A helical minibinder against a DUF3598 domain-containing protein

The starting design was a 64-residue minibinder that laid two helices across the strands of its target, a DUF3598 domain-containing protein. Every structure here was computed, and whether a swap strengthened, weakened or preserved binding was likewise predicted, not measured.

Target sequence: MSGIREGMPVLARHAGEWEGEYIHVDPDNNLIDRHRSHLQCKLPDDGPYAYYQINTYIWDDGRKEEIHFPATYRDGQIWWDTDRIDGRAWEIDPRTVCLTWTRKDMPGAYLYEMIQLSEDGNDRARTWHWFENDKLFKRTCITERRVK

Starting design: MTKEEKIEKAVLELLEEYAKKLGAVDAEHLKNGIKDIAKYFKDLSKVRAEFLKEKREAIKKIEA

Here is the predicted structure of the unmutated complex.
Amino acid sequence: MSGIREGMPVLARHAGEWEGEYIHVDPDNNLIDRHRSHLQCKLPDDGPYAYYQINTYIWDDGRKEEIHFPATYRDGQIWWDTDRIDGRAWEIDPRTVCLTWTRKDMPGAYLYEMIQLSEDGNDRARTWHWFENDKLFKRTCITERRVK
Amino acid sequence: MTKEEKIEKAVLELLEEYAKKLGAVDAEHLKNGIKDIAKYFKDLSKVRAEFLKEKREAIKKIEA
């Protein structure tokens, strides 16, 4: 039985901590929201989750949010089933992980995320493309650099 | 401005340009529904690769 590090070596490169910027725009590129981030991407050695991500978002007015994304590993993929989301992630090339998530609080809404590493693994660019009833309604554009 | 402040400003400007380029890809591929999802994802990946290259170059210039 192979574990997550053997089955998802690209995802394993993301382990550590990242800091960056998020911009959320509508389909016409009007700014909806902007914030900074600190992410912890963990591959726990024990417990029920093979992958555990903690996102801390920080707005210029001092508002803060912390969101936890526990995932299990099976069949070469990680899987989320939380109060907020159902989702999965898989690897598509040596630097890119793809994710799809359905929002439990927004019927008919789903997203695709693509996370692409730089060659040295210390920078990444991420996109969320948000759909409702198969129409794009929001784009989230993210860049981050490794800080641990 | 400090080097850190110059980098933050440059990255934010690049991120705004990145959003515009992604929007152009979306407009091309989504106006009449998705016809070829593999091509769409490939075009988005090209924009991300260009952004990562531009970000690295901008930071190197400021740190030099």

On the binder's first helix, Leu15 and Tyr18 rested around target Cys141. On the second, Arg48, Phe51 and Leu52 surrounded target Ala125, while Lys55 and Arg56 paired with target aspartates. Below, swapped residues are always the binder's, and the partners they touch are the target's.

1. The first mutant combined Gly23→Leu, Asp26→Ser and Lys55→Tyr. Gly23 had grazed Arg139, Asp26 had bonded to His129 and Arg139, and Lys55 to Asp123, Thr143 and Glu144. Compared with the starting design, it showed a large loss of predicted affinity. No reliable pose emerged, perhaps because two salt bridges went at once.

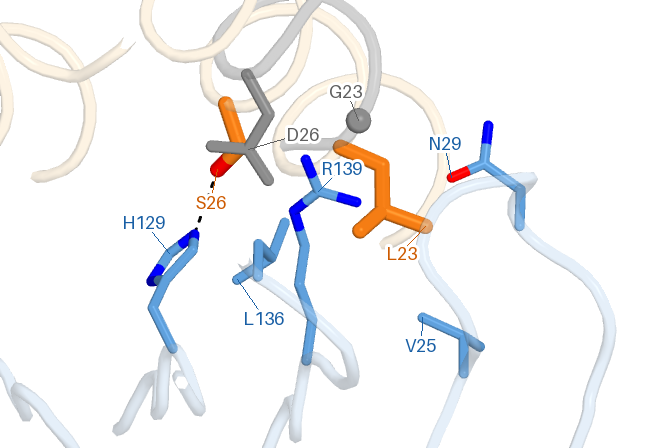
Asp26→Ser and Gly23→Leu near target His129 and Arg139, with old side chains gray, new ones orange and target residues blue. The close-ups each come from a single predicted structure, whose polar contacts are dashed; a bond that most other predictions lack is treated as absent in the text.

2. Next came Leu15→Asp, Ala19→Ile and Ala49→Gly. Leu15 had nestled against Glu21, Ile23 and Cys141 through Thr143; both alanines made only glancing contact. These swaps sharply reduced modeled binding. The pose was uncertain, but a carboxylate would probably suit that largely nonpolar patch poorly.

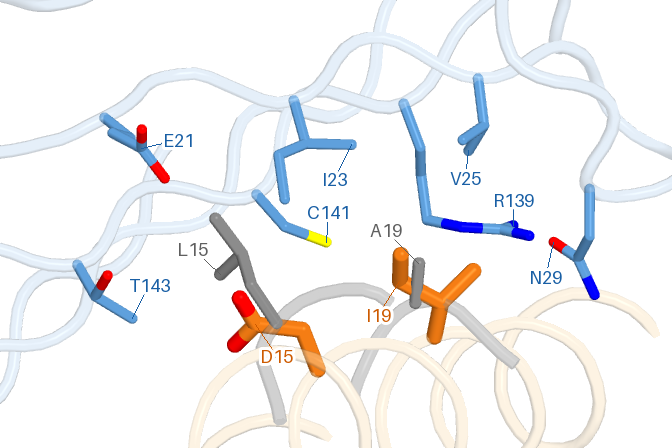
Leu15→Asp and Ala19→Ile near target Glu21, Ile23 and Cys141.

3. Glu8→Asn, Glu16→Ala and Ala19→Tyr all fell on the first helix. Glu8 had faced the like-charged Glu21, and the others had brushed Ile23. Predicted binding seemed far weaker than the working design's. Without a trustworthy pose, the cause remained unclear.

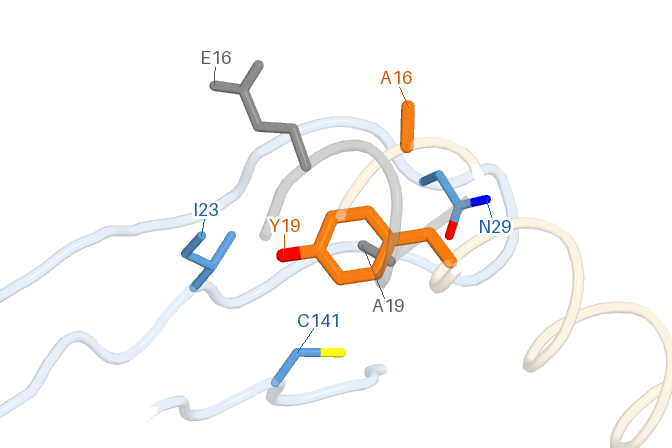
Ala19→Tyr and Glu16→Ala near target Ile23, Asn29 and Cys141.

4. This mutant carried Ala19→His, Leu22→Trp and Arg48→Gln. Ala19 had skimmed Cys141, Leu22 had leaned on Thr127 and Arg139, and Arg48 had hydrogen-bonded to Gln116 and Thr127. The computed verdict was unfavorable. No placement was convincing; the new rings may have crowded the first helix, though no swap was isolated.

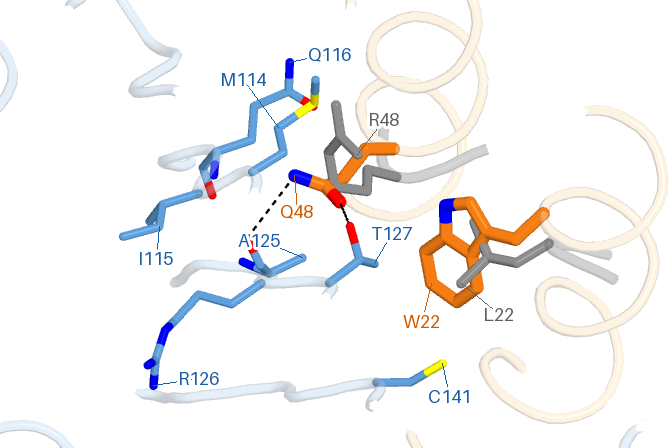
Arg48→Gln and Leu22→Trp near target Met114, Gln116 and Thr127.

5. Leu22→Glu, Asp26→Ile and Arg48→Glu replaced residues that had touched Thr127, His129 and Arg139 between them. Against the working design, predicted binding was judged worse. The complex was poorly defined, possibly reflecting the cost of burying two carboxylates while giving up a salt bridge.

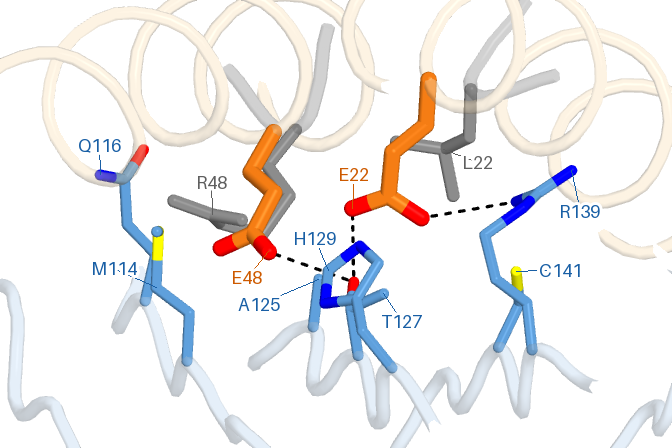
Arg48→Glu and Leu22→Glu near target Gln116, Thr127 and Arg139.

6. Then came Tyr18→Phe, Leu52→Glu and Lys55→Arg. Tyr18 had covered Ala125, Thr127 and Cys141, Leu52 had lain along Asp123 through Ala125, and Lys55 had paired with Asp123. In the model, the trio appeared to impair binding severely. No dependable pose was found; repulsion between the new glutamate and Asp123 was one plausible cause.

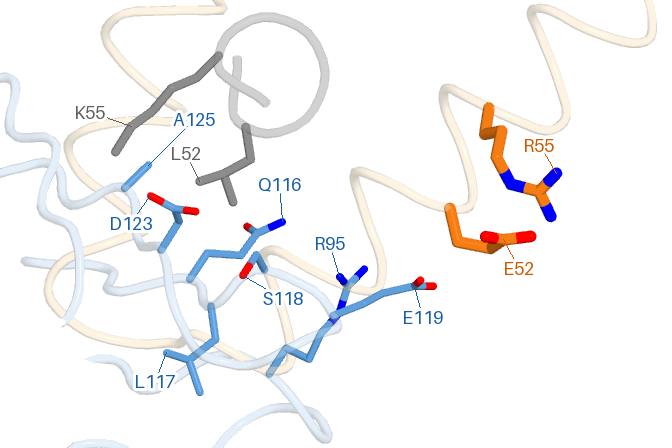
Leu52→Glu and Lys55→Arg, laid onto the earlier pose, near target Gln116, Asp123 and Ala125.

7. Glu8→Arg reversed the charge facing Glu21, while Ser45→Ala and Ala49→Arg changed light contacts with Gln116. This mutant showed a large gain in predicted affinity and became the working design. Arg8 formed salt bridges with Glu21 and Asp60, despite the nearby positive Arg36. Turning repulsion into attraction was the likeliest explanation, since the other two residues remained marginal, but it was not tested alone.

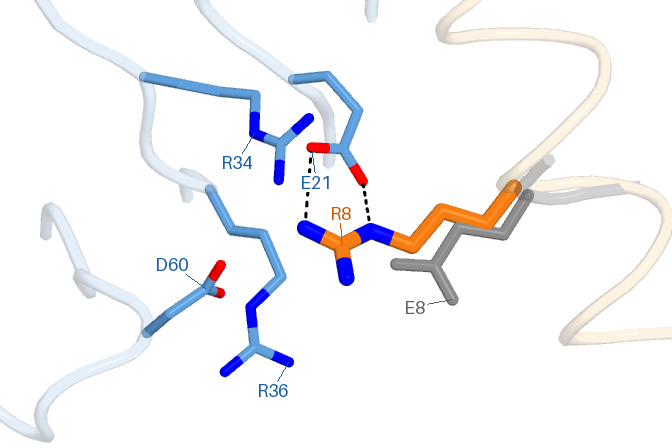
Glu8→Arg near target Glu21, Arg36 and Asp60.

8. Leu15→Ala shortened the side chain lying between Glu21, Ile23 and Cys141 through Thr143. It greatly reduced predicted binding. Alanine only grazed Ile23, and binder Arg8 and Leu12 also lost some packing, suggesting that leucine's bulk had seated this part of the helix.

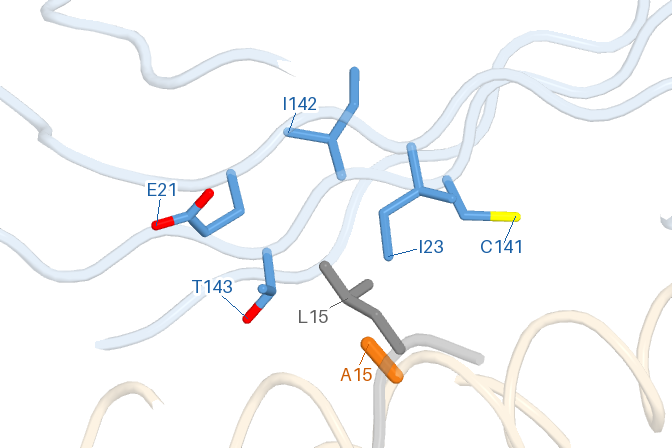
Leu15→Ala near target Ile23, Cys141 and Thr143.

9. Arg8→Glu, Leu12→Ala and Leu15→Phe altered the salt bridges to Glu21 and Asp60, the packing on Glu21 and Arg34, and the contact with the Ile23 patch. Modeled binding seemed much weaker than the working design's. The pose was unresolved; renewed repulsion, lost packing or an oversized ring could each have contributed.

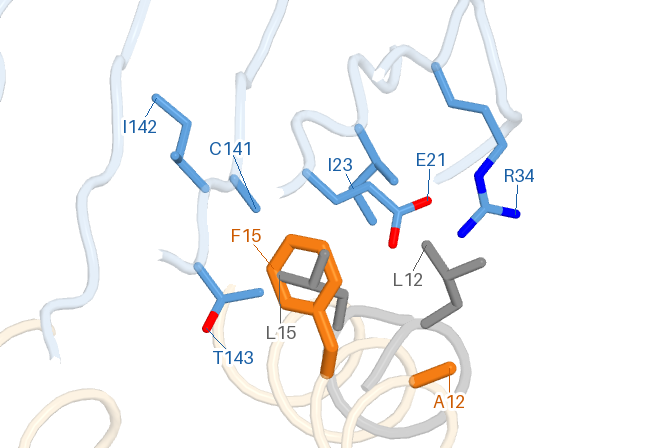
Leu15→Phe and Leu12→Ala near target Glu21, Ile23 and Arg34.

10. In Ala19→Tyr, Ala24→Glu and Asp26→Ile, the first residue had brushed Ile23 and Val25, the second had no steady partner, and the third had bonded to His129 and Arg139. The predicted verdict was strongly unfavorable. No credible pose resulted. Every mutant replacing Asp26 had fared badly, hinting that its polar contacts mattered, though each carried other swaps.

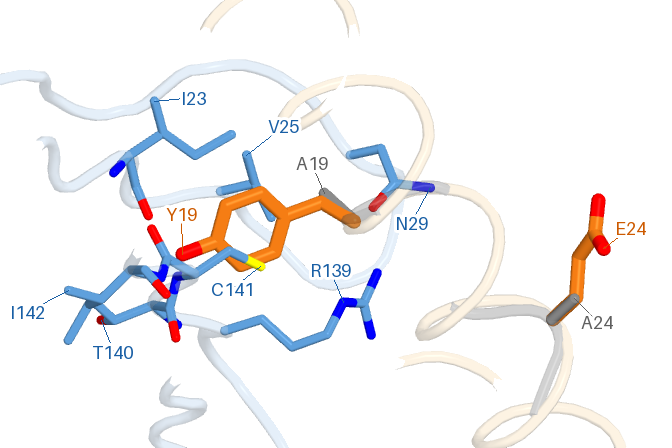
Ala19→Tyr and Ala24→Glu, laid onto the earlier pose, near target Ile23, Val25 and Arg139.

11. Leu15→Ile kept the size and greasiness of the residue spanning Glu21, Ile23 and Cys141 through Thr143, but moved its branch. Its computed binding was judged far worse. Isoleucine held every partner except Glu21, and binder Glu63 even gained a salt bridge to target Arg145. These contacts hardly explained so large a drop; branching near the backbone may have fitted the helix poorly.

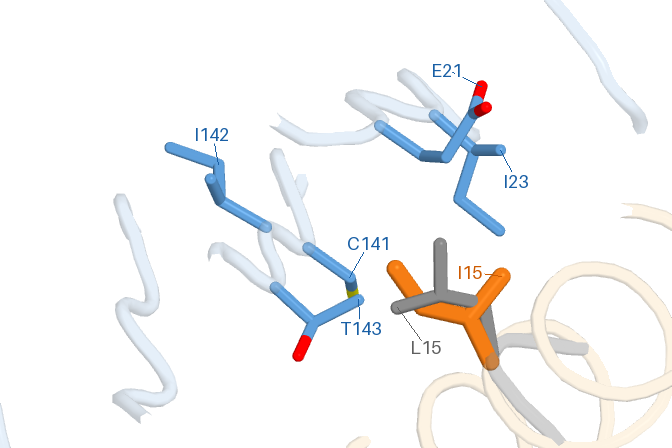
Leu15→Ile near target Glu21, Ile23 and Ile142.

12. Phe51→Asn replaced the second helix's ring on Ala125 and Thr143. It appeared to impair modeled binding badly, and left no reliable pose. A small polar amide presumably could not cover the surface that the ring had buried.

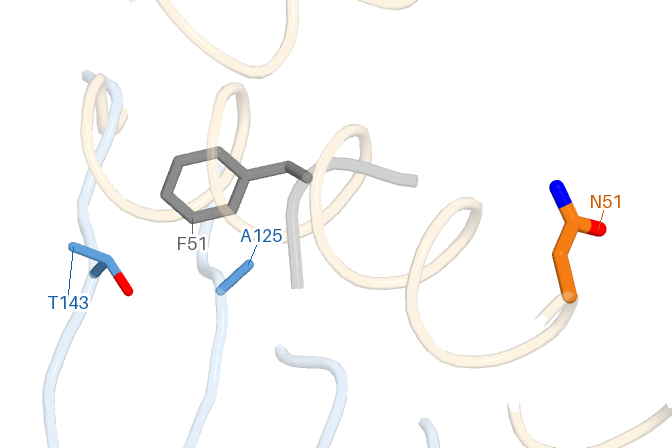
Phe51→Asn, laid onto the earlier pose, near target Ala125 and Thr143.

13. Ala19→Tyr, Ala45→Ser and Arg49→Asn changed light contacts, the first around Ile23 and the others by Gln116. Relative to the working design, predicted affinity fell. Tyr19 packed against Ile23, Val25, Asn29 and Cys141, and Asn49 hydrogen-bonded to Arg95. However, binder Leu15 slipped off target Cys141 and Ile142, so the tyrosine may have gained its contacts at that neighbor's expense.

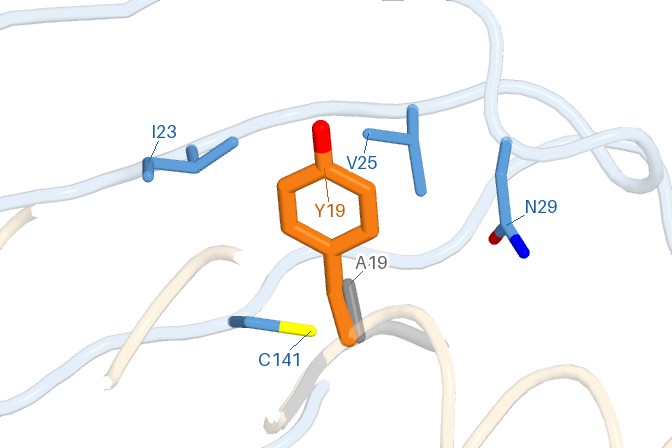
Ala19→Tyr near target Ile23, Val25, Asn29 and Cys141.

14. Leu22→Val trimmed a first-helix residue resting on Thr127. It improved predicted binding and was carried forward. Val22 met Arg139 instead, while binder Ala45 gained a backbone hydrogen bond to target Gln116 and binder Leu52 reached target Ser118. Some other packing was lost, but the smaller side chain may have let both helices settle more comfortably.

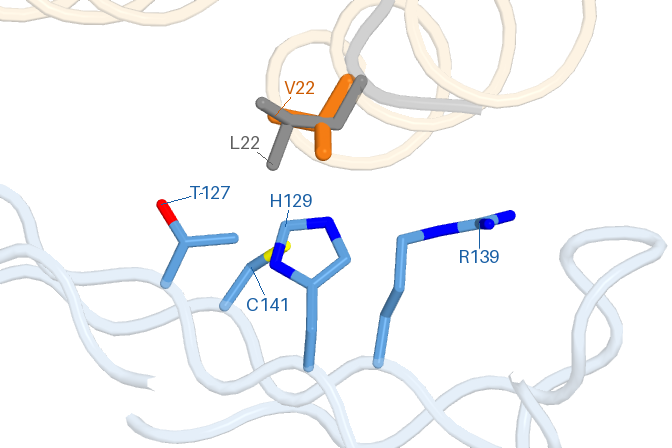
Leu22→Val near target Thr127, His129 and Arg139.

15. Next were Leu15→Glu, Glu16→Asp and Leu52→Ile. Leu15 had filled the Ile23 patch, Glu16 had skimmed its edge, and Leu52 had stretched from Ser118 to Ala125. Predicted binding seemed far below the working design's. The pose was doubtful, but the result fitted a preference for leucine at position 15.

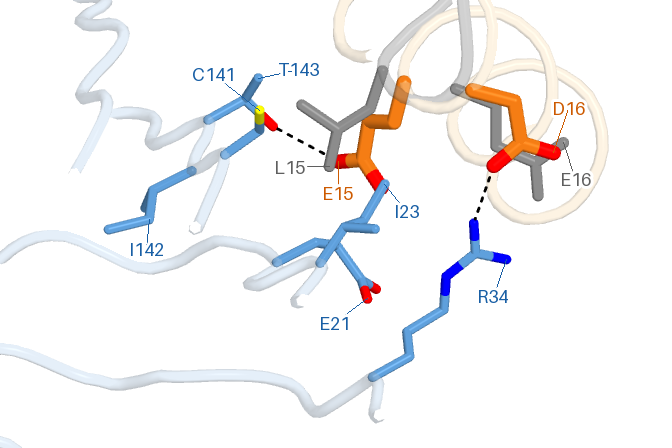
Leu15→Glu and Glu16→Asp near target Glu21, Ile23 and Arg34.

16. Leu30→Ala, Ile34→Arg and Arg48→Gln came together. Leu30 had touched Leu136, Ile34 in the connecting loop had no steady partner, and Arg48 had lain on Met114, Gln116 and Ala125. The computed verdict was favorable, making this the working design. Ala30 lost contact, Arg34 met Phe131, and Gln48 added hydrogen bonds to the backbone of Met114 and Ala125. Binder Arg49 also paired with target Asp93. An amide, being both donor and acceptor, plausibly suited this backbone, but the same glutamine had appeared in the weaker fourth mutant and could not take sole credit.

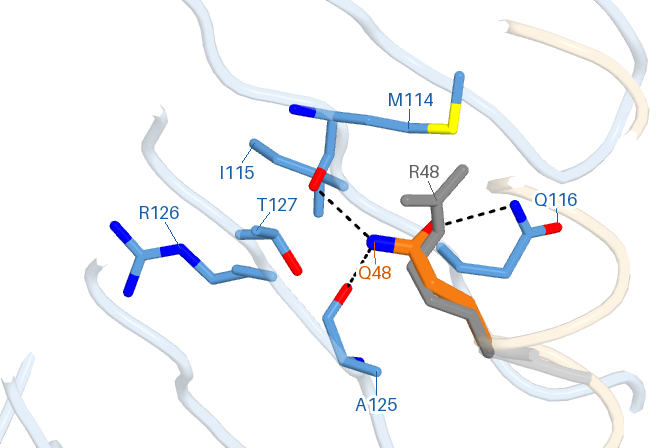
Arg48→Gln near target Met114, Gln116 and Ala125.

17. Arg49→Pro replaced a second-helix residue that had paired with Asp93, touched Arg95 and hydrogen-bonded to Gln116. Its predicted binding was judged much worse. Proline merely packed against Gln116, and binder Gln48 lost its hydrogen bonds to target Met114 and Gln116. Lacking both a charge and a backbone NH, proline probably disturbed the helix as well as removing the salt bridge.

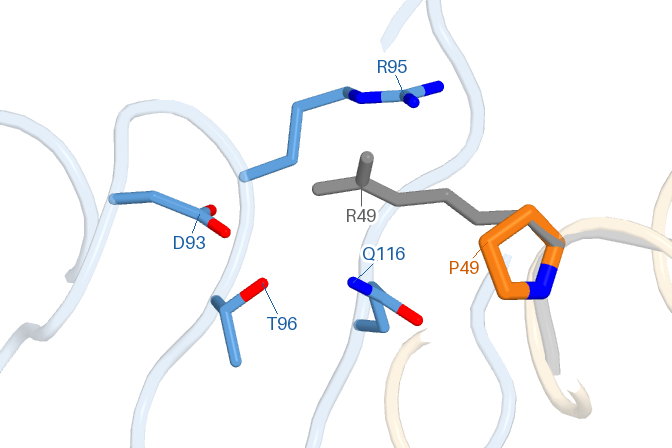
Arg49→Pro near target Asp93, Arg95 and Gln116.

The best design overall was the sixteenth mutant, carrying Glu8→Arg, Leu22→Val, Leu30→Ala, Ile34→Arg, Ser45→Ala, Arg48→Gln and Ala49→Arg. Its interface was modeled with confidence, and its predicted binding far exceeded the starting design's.

Final design: MTKEEKIRKAVLELLEEYAKKVGAVDAEHAKNGRKDIAKYFKDLAKVQREFLKEKREAIKKIEA

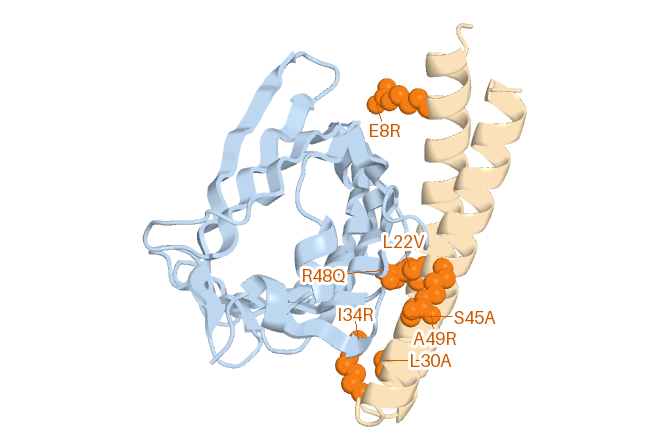
The whole final complex, with the target pale blue, the binder pale orange and side chains differing from the start as orange spheres.

So what did this target want? Single swaps showed that the predictions favored leucine at binder position 15 on the target's Ile23 patch, phenylalanine at 51 over target Ala125 and Thr143, valine over leucine at 22, and arginine over proline at 49. With less certainty, they favored a small residue at 19, glutamine at 48 against the target's backbone, and retaining Tyr18, Asp26 and Leu52. Around that core, the preferred design set positive side chains against target acids: Arg8 by Glu21 and Asp60, Arg49 by Asp93, Lys55 by Asp123, and Arg56 by Asp120 and Asp123. The predictions argued against shrinking or reshaping Leu15, putting acids at packed positions, crowding the first helix with rings, and placing proline within the second.